The site on this target, a JAB domain-containing protein from Eubacteriales, posed a mixed chemical problem. A binder had to cover exposed hydrophobic side chains on two helices while accommodating the charged residues and backbone groups around them.

Target sequence: MPYFYEAELRNKRTVLVRGKKIIYTDAMTDCKKVFEFSIKELRLDKKAEEYAFMLAYDTKKSLIGIFEISHGTINTALLSNREIFMRALLIGAANIIIVHNHPSGSILPSGQDRDVCKRIMNAAKLLEIPLDDFIIIGSGEYYSFRKENELL

Starting binder, an 80-residue miniprotein: GKEIKFNLDFFEDDEEFQELFEELKEMVENNDFNRKKFVYLVREIFERANEVGDFDEEEVEEALDLAIEILDLRVEIEFQ

Predicted complex (target, then binder):
């Protein structure tokens, strides 16, 4: 059963704080299933601002954690390898998926989206914590970097 | 490249954790990077940090930040 997590400083150290529990039983790495989760549980199609979440998985492809990485105007400084992999390493993720919405409804990746995806993918390769997908959520539709052969 | 500074005195009460840091430091200082060993050391450091109750918390955070800094450096070296 996955939980929402937040990263907090406690006594000057980053710790993960467990939040709301989510009841979720589907196989999670399929892009359509991730899209459906993002709509239902994260409401990413309803956000007036840009958000980015990291979904963390165990070795059995079960979702173990959900992290809001940023909201507001997304830029490369907010989606850093530090923010992603500190959380992924602390929770013990075997692989991750990044989900990001465009409030405009467009699913077309921006140049920044592509740059961020590539940077995260490269770090993921070095750490052997694969980025299984990078998914952009629009109005009723999604763009999967894996489905479009843009990972690797 | 950029030189990464280590302070190992902070971990004197945990010889295994200190050894993990020394191996990571030597890999960087000797320019002898081994990805499988790096992944192992980083995972051990993070796993041990989750078990820590008696360490100086600020020193643990510095260790976690160092591991990520090394990751970013290696990404720049290998993918630029």
């Amino acid at each position: 059963m996955p939980y929402f997590y937040e990263a907090e400083l406690r006594n000057k150290r980053t710790v993960l704080v467990r939040g709301k529990k989510i009841i979720y039983t589907d196989a999670m790495t399929d892009c359509k299933k991730v899209f459906e989760f993002s709509i239902k549980e994260l409401r990413l199609d309803k956000k007036a601002e840009e958000y980015a979440f990291m979904l963390a998985y165990d070795t059995k492809k079960s979702l173990i954690g959900i992290f809001e990485i940023s909201h507001g105007t997304i830029n490369t400084a907010l989606l850093s390898n530090r923010e992603i992999f500190m959380r992924a390493l602390l929770i013990g993720a075997a692989n991750i998926i990044i989900v990001h919405n465009h409030p405009s409804g467009s699913i077309l990746p921006s140049g920044q989206d592509r740059d961020v995806c590539k940077r995260i993918m490269n770090a993921a390769k070095l750490l052997e914590i694969p980025l299984d997908d990078f998914i952009i959520i629009g109005s009723g539709e999604y763009y999967s970097f894996r489905k479009e052969n843009e990972l690797l | 490249g950029k030189e990464i500074k280590f302070n190992l005195d902070f971990f004197e009460d945990d010889e295994e954790f200190q050894e993990l840091f020394e191996e990571l430091k030597e890999m960087v200082e000797n320019n002898d990077f081994n990805r499988k060993k790096f992944v192992y050391l980083v995972r051990e450091i993070f796993e041990r940090a989750n078990e820590v109750g008696d360490f100086d918390e600020e020193e643990v955070e510095e260790a976690l930040d160092l591991a990520i800094e090394i990751l970013d450096l290696r990404v720049e070296i290998e993918f630029q």

All structures, and every gain, loss or tie described here, were computed rather than measured. Each trial was made from, and compared with, the best design so far, termed the baseline.

Trial 1 combined Val42Ile, Ile68Arg and Glu78Asp. Binder Val42 had rested against target Leu89 and Leu127, Ile68 against Arg82 and Phe85, and Glu78 had only grazed Leu126. The variant was far inferior by the score and could not be placed reliably. An arginine beside target Arg82 may have been repelled, although no substitution was isolated.

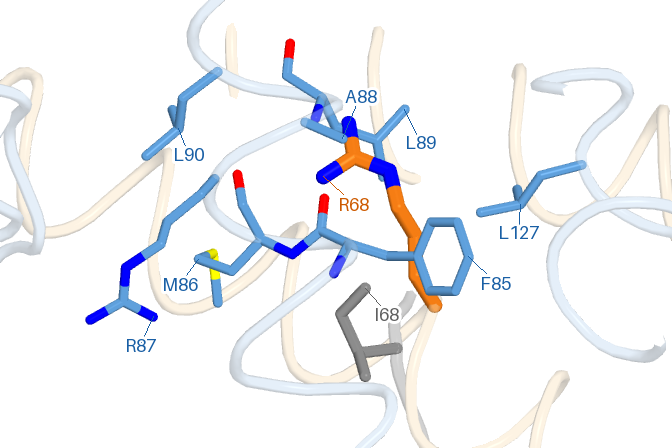
Ile68Arg laid onto the baseline pose near target Phe85, Met86 and Leu89, with the old side chain gray, the new one orange and target residues blue. Dashes in these pictures mark polar contacts in a single prediction; the text goes by what most predictions agree on, which may be fewer bonds.

Trial 2 introduced Leu64Met in binder helix 4, where leucine had contacted target Met86. This was predicted to be helpful and became the baseline. Met64 kept that contact and also reached Arg13, plausibly because its side chain is longer and more flexible. The gain came despite the loss of a salt bridge from binder Lys36 to target Glu128.

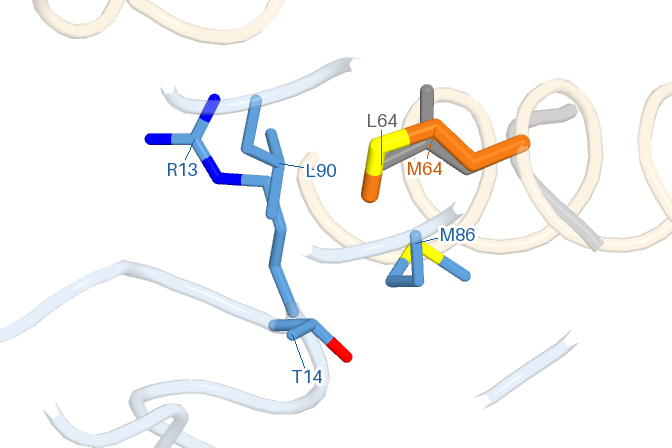
Leu64Met with target Arg13, Thr14, Met86 and Leu90.

Trial 3 made Phe21Leu, Arg35Glu and Asn50Gln. Binder Phe21 had no persistent target contact, Arg35 lay against Leu126 and hydrogen-bonded to the Lys125 backbone, and Asn50 bonded to the Leu90 backbone. The set was predicted to be very harmful, leaving no credible pose. Charge reversal near target Glu128 was one possible cause, and altered packing within the binder another.

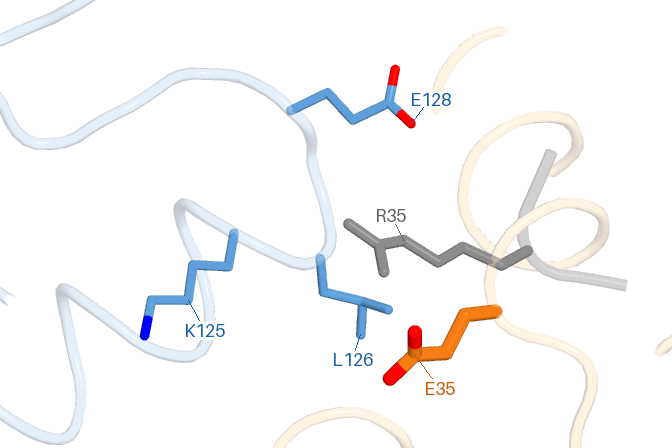
Arg35Glu with target Lys125, Leu126 and Glu128.

In trial 4, Met27Val replaced a helix 2 residue that had no lasting contact with the target. The result was markedly inferior by the score. Valine made no steady contact either, but the pose shifted, and binder Arg35, Val42 and Phe46 lost their packing against target Leu126, Leu89 and Leu90, respectively. Methionine may have supported the binder's fold in a way that the shorter, branched valine could not.

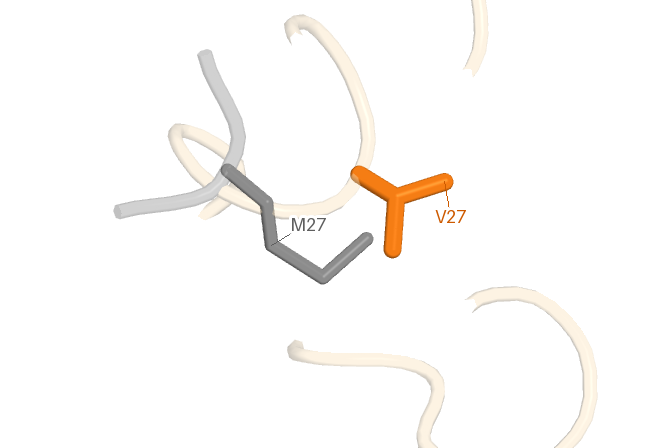
Met27Val with the old binder laid onto the new pose and no target residue close enough to be drawn.

Trial 5 tested Glu57Gly, at a helix 4 glutamate that touched target Asn11 and formed a salt bridge with Arg13. The substitution was predicted to be harmless, but it offered no gain and was not kept. Glycine only brushed Asn11, Lys12 and Arg13, suggesting that the salt bridge had contributed little overall.

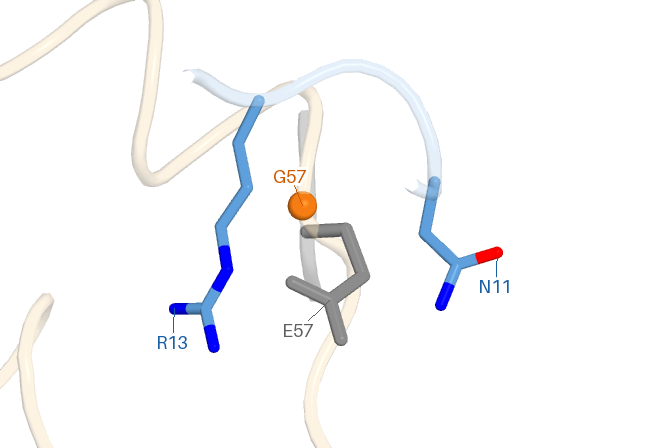
Glu57Gly with target Asn11 and Arg13.

Trial 6 applied Asn50Gln alone to the helix 3 residue bonded to the backbone of target Leu90. The score was essentially unchanged, and the baseline stood. Glutamine preserved the bond and added packing against Leu90, so either amide appeared adequate.

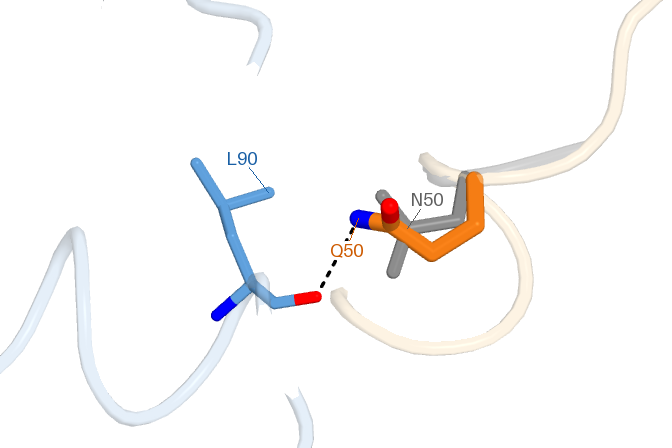
Asn50Gln with target Leu90.

Leu71Lys, in trial 7, altered a helix 4 leucine nestled among target Phe85, Ala123, Leu126 and Leu127. The predicted harm was large. No dependable complex emerged, probably because burying a charge among these nonpolar side chains would cost it its hydration.

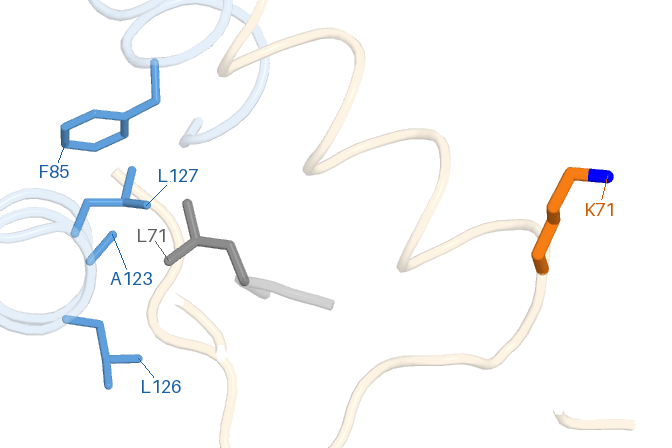
Leu71Lys laid onto the baseline pose, with target Phe85, Ala123, Leu126 and Leu127.

Trial 8 comprised Phe46Tyr, Ala49Thr and Asp65Val. Binder Phe46 had covered target Met86, Leu89 and Leu90, Ala49 had made a backbone hydrogen bond to Arg13, and Asp65 had paired with Arg82. This design was far inferior by the score, with an uncertain placement. Either a hydroxyl on the hydrophobic patch or the removal of the salt bridge could have contributed.

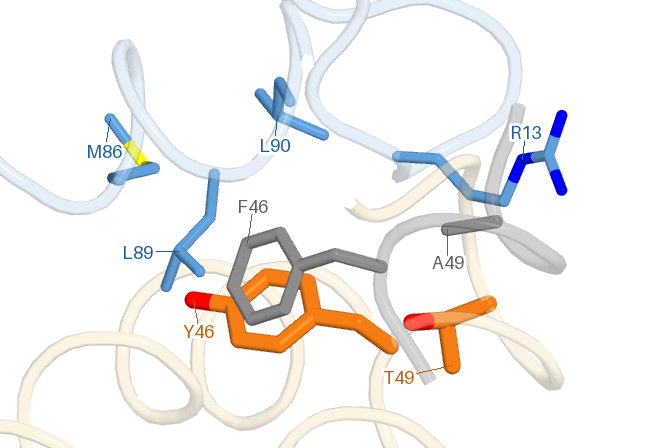
Phe46Tyr and Ala49Thr with target Arg13, Met86, Leu89 and Leu90.

Trial 9 joined Arg35Glu, Phe46Met and Phe79Glu. Binder Arg35 had engaged target Lys125 and Leu126, Phe46 the patch around Leu89, and Phe79 had lain across Asn122, Lys125 and Leu126. Together they were predicted to be severely harmful, and no pose could be trusted. Two aromatic rings had gone and two negative charges had arrived, so the cause could not be assigned.

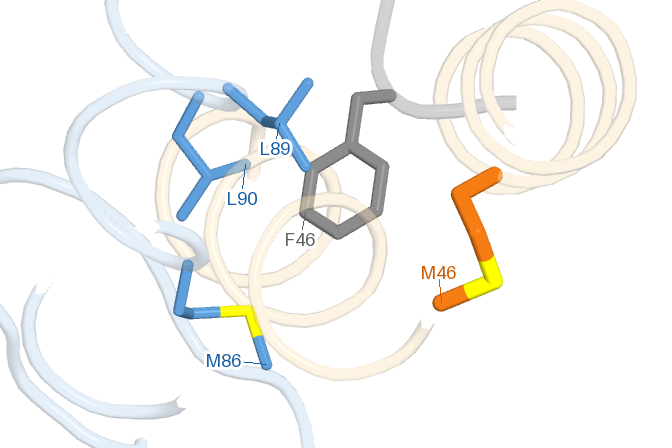
Phe46Met laid onto the baseline pose, with target Met86, Leu89 and Leu90.

Trial 10 made Gly53Thr, Glu57Gly and Glu61Gln. Binder Gly53 sat in a loop without regular target contact, and Glu57 paired with Arg13. Glu61 lay against Arg13, hydrogen-bonded to Thr14 and its backbone, and formed a salt bridge with Arg82. The variant was superior by the score, and all three substitutions entered the baseline. Gln61 retained the packing and hydrogen bonds without the salt bridge, Gly57 merely skimmed the target, and Thr53 made no steady contact. Glu57Gly alone had been neutral, which pointed to the other two or to the combination, but the contacts did not explain the gain.

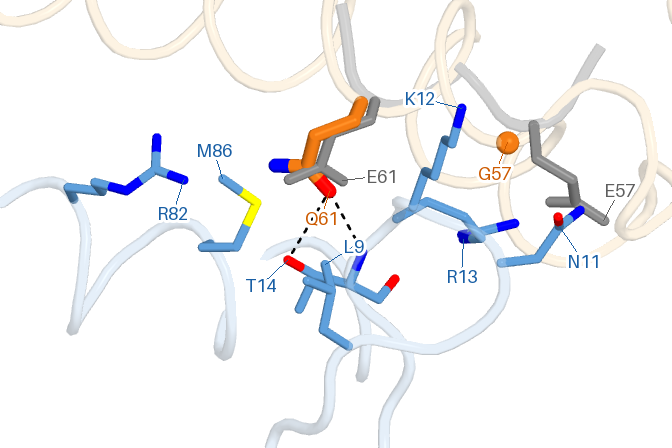
Glu61Gln and Glu57Gly with target Asn11, Arg13, Thr14 and Arg82.

Trial 11 introduced Arg35Gln, Ala49Val and Phe55Val. In this baseline, binder Arg35 formed a salt bridge with target Glu128 in addition to its Lys125 and Leu126 contacts. Ala49 bonded to Arg13 through its backbone, and loop residue Phe55 grazed Asn11. The set scored level with the baseline and was not retained. Gln35 lost the salt bridge but bonded to the backbones of both Lys125 and Leu126, perhaps in compensation. Val49 kept its backbone bond, and Val55 had no stable contact. Elsewhere, binder Val52 gained a backbone bond to Arg13 and Ile68 reached Met86, while Phe79 lost Lys125.

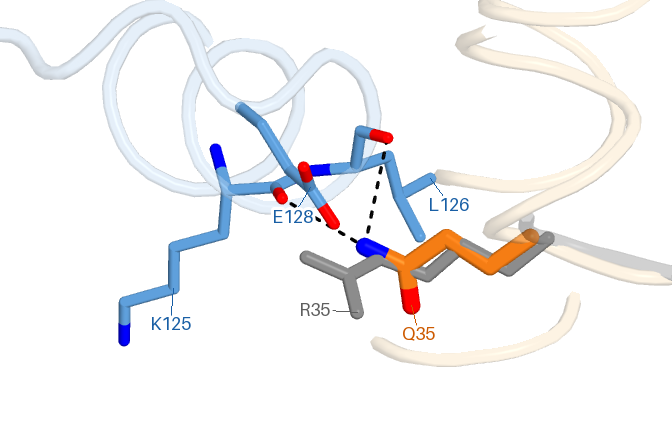
Arg35Gln with target Lys125, Leu126 and Glu128.

Arg35Met, Phe55Met and Val75Leu made up trial 12. Binder Arg35 had engaged target Lys125, Leu126 and Glu128, Phe55 had scarcely met Asn11, and Val75 had fitted against Asn122, Ala123 and Leu126. By the score, the variant was greatly inferior, and its position was unresolved. The methionine side chain could not replace the hydrogen bonding of Arg35, and leucine may have crowded position 75, but neither was tested separately.

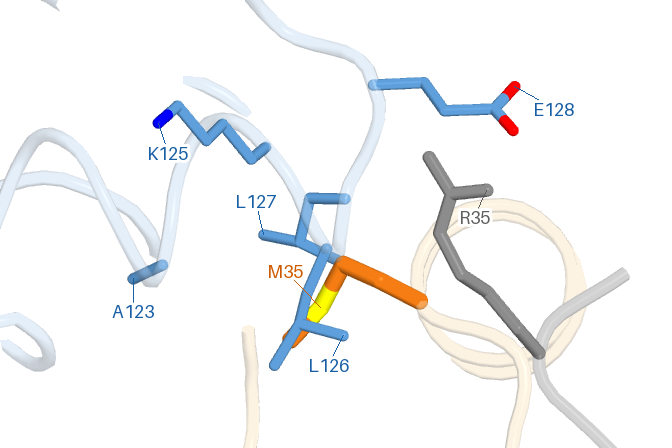
Arg35Met laid onto the baseline pose, with target Lys125, Leu126 and Glu128.

Trial 13 isolated Arg35Glu, at the helix 3 arginine that bonded to the target's Lys125 backbone, covered Leu126 and paired with Glu128. It was predicted to be strongly harmful. Glu35 kept only the Leu126 packing, and new contacts from binder Val42 to Leu127 and Val52 to Arg13 did not compensate. Since glutamine had been tolerated, losing the positive charge was probably not the whole reason. A carboxylate cannot donate a hydrogen bond to a backbone carbonyl and would likely repel Glu128.

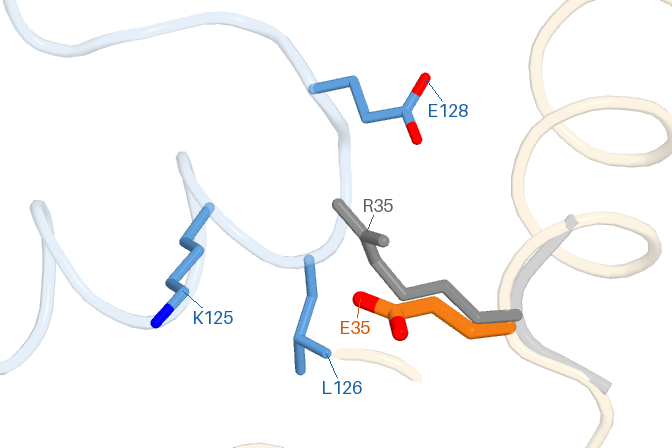
Arg35Glu with target Lys125, Leu126 and Glu128.

Trial 14 combined Arg35Tyr, Asp54Glu and Gln61Asn. Binder Arg35 had contacted target Lys125, Leu126 and Glu128, Asp54 had touched Asn11 and made a backbone bond to it, and Gln61 had engaged Arg13 and Thr14. The design fell far below the baseline by the score and yielded no reliable pose. Asparagine may have been too short to reach Thr14, or tyrosine too bulky at position 35.

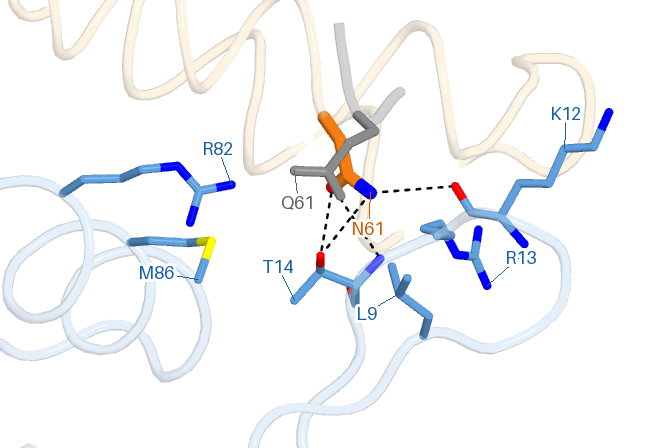
Gln61Asn with target Arg13, Thr14 and Arg82.

In trial 15, Phe46Gln, Ala49Gly and Asp65Met replaced the binder residues that covered target Met86, Leu89 and Leu90, bonded to Arg13, and paired with Arg82, respectively. A large harmful effect was predicted, with no convincing docked arrangement. A polar amide on the hydrophobic patch, a helix loosened by glycine and a missing salt bridge were all plausible contributors.

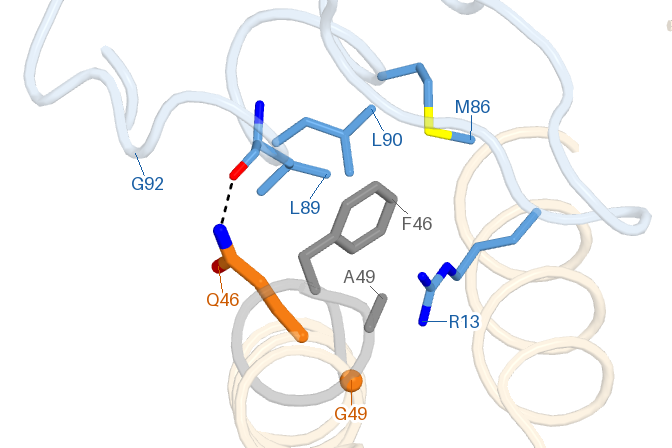
Phe46Gln and Ala49Gly with target Arg13, Met86, Leu89 and Leu90.

Trial 16 made Ala49Val, Asp54Leu and Phe55Leu. Binder Ala49 had its backbone bond to target Arg13, Asp54 had bonded to and lain against Asn11, and Phe55 had lightly touched Asn11. The substitutions were predicted to be harmless but no better, so the baseline remained. Val49 kept its bond and Ile68 gained contact with Met86, whereas neither leucine engaged the target consistently. The loop's hold on Asn11 therefore seemed dispensable.

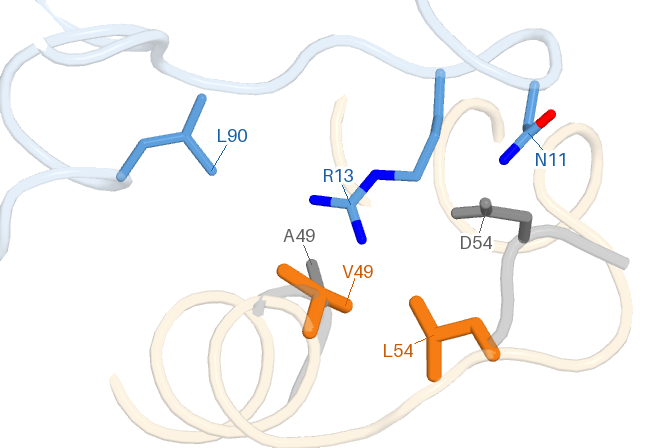
Ala49Val and Asp54Leu with target Asn11, Arg13 and Leu90.

The best design overall was that of trial 10, carrying Gly53Thr, Glu57Gly, Glu61Gln and Leu64Met. It was far superior to the start by the score, and its interface was predicted with confidence.

Final sequence: GKEIKFNLDFFEDDEEFQELFEELKEMVENNDFNRKKFVYLVREIFERANEVTDFDGEEVQEAMDLAIEILDLRVEIEFQ

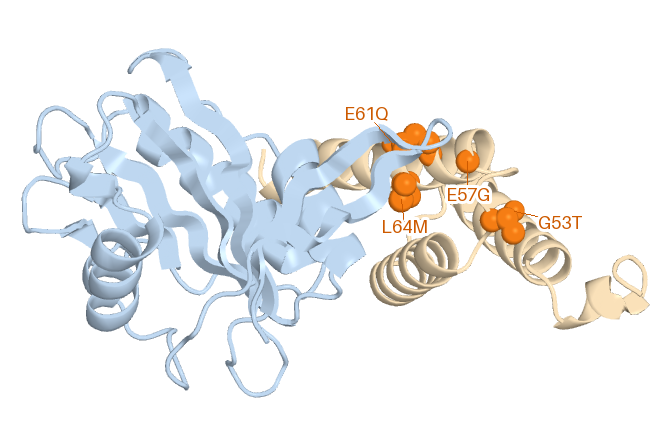
The final complex, with the target pale blue, the binder pale orange and side chains that differ from the start as orange spheres.

Overall, the predictions favored nonpolar side chains from binder helices 3 and 4 over target Phe85, Met86, Leu89, Leu90, Leu126 and Leu127. The clearest cases were leucine rather than lysine at binder position 71 and methionine rather than leucine at 64. Val42, Phe46, Ile68, Val75 and Phe79 completed this surface, and Asp65 paired with target Arg82. Every variant that altered these six fared much worse, though always with other substitutions present.

At the rim, the predictions favored hydrogen-bonding side chains: arginine or glutamine at binder position 35, either amide at 50, and glutamine at 61 facing target Thr14. The salt bridges from positions 57 and 61 appeared expendable, and positions 49, 54 and 55 accepted some nonpolar replacements. The changes to avoid were a buried charge at 71, an acid at 35 beside target Glu128, and valine in place of Met27, which seemed to support the interface without being part of it.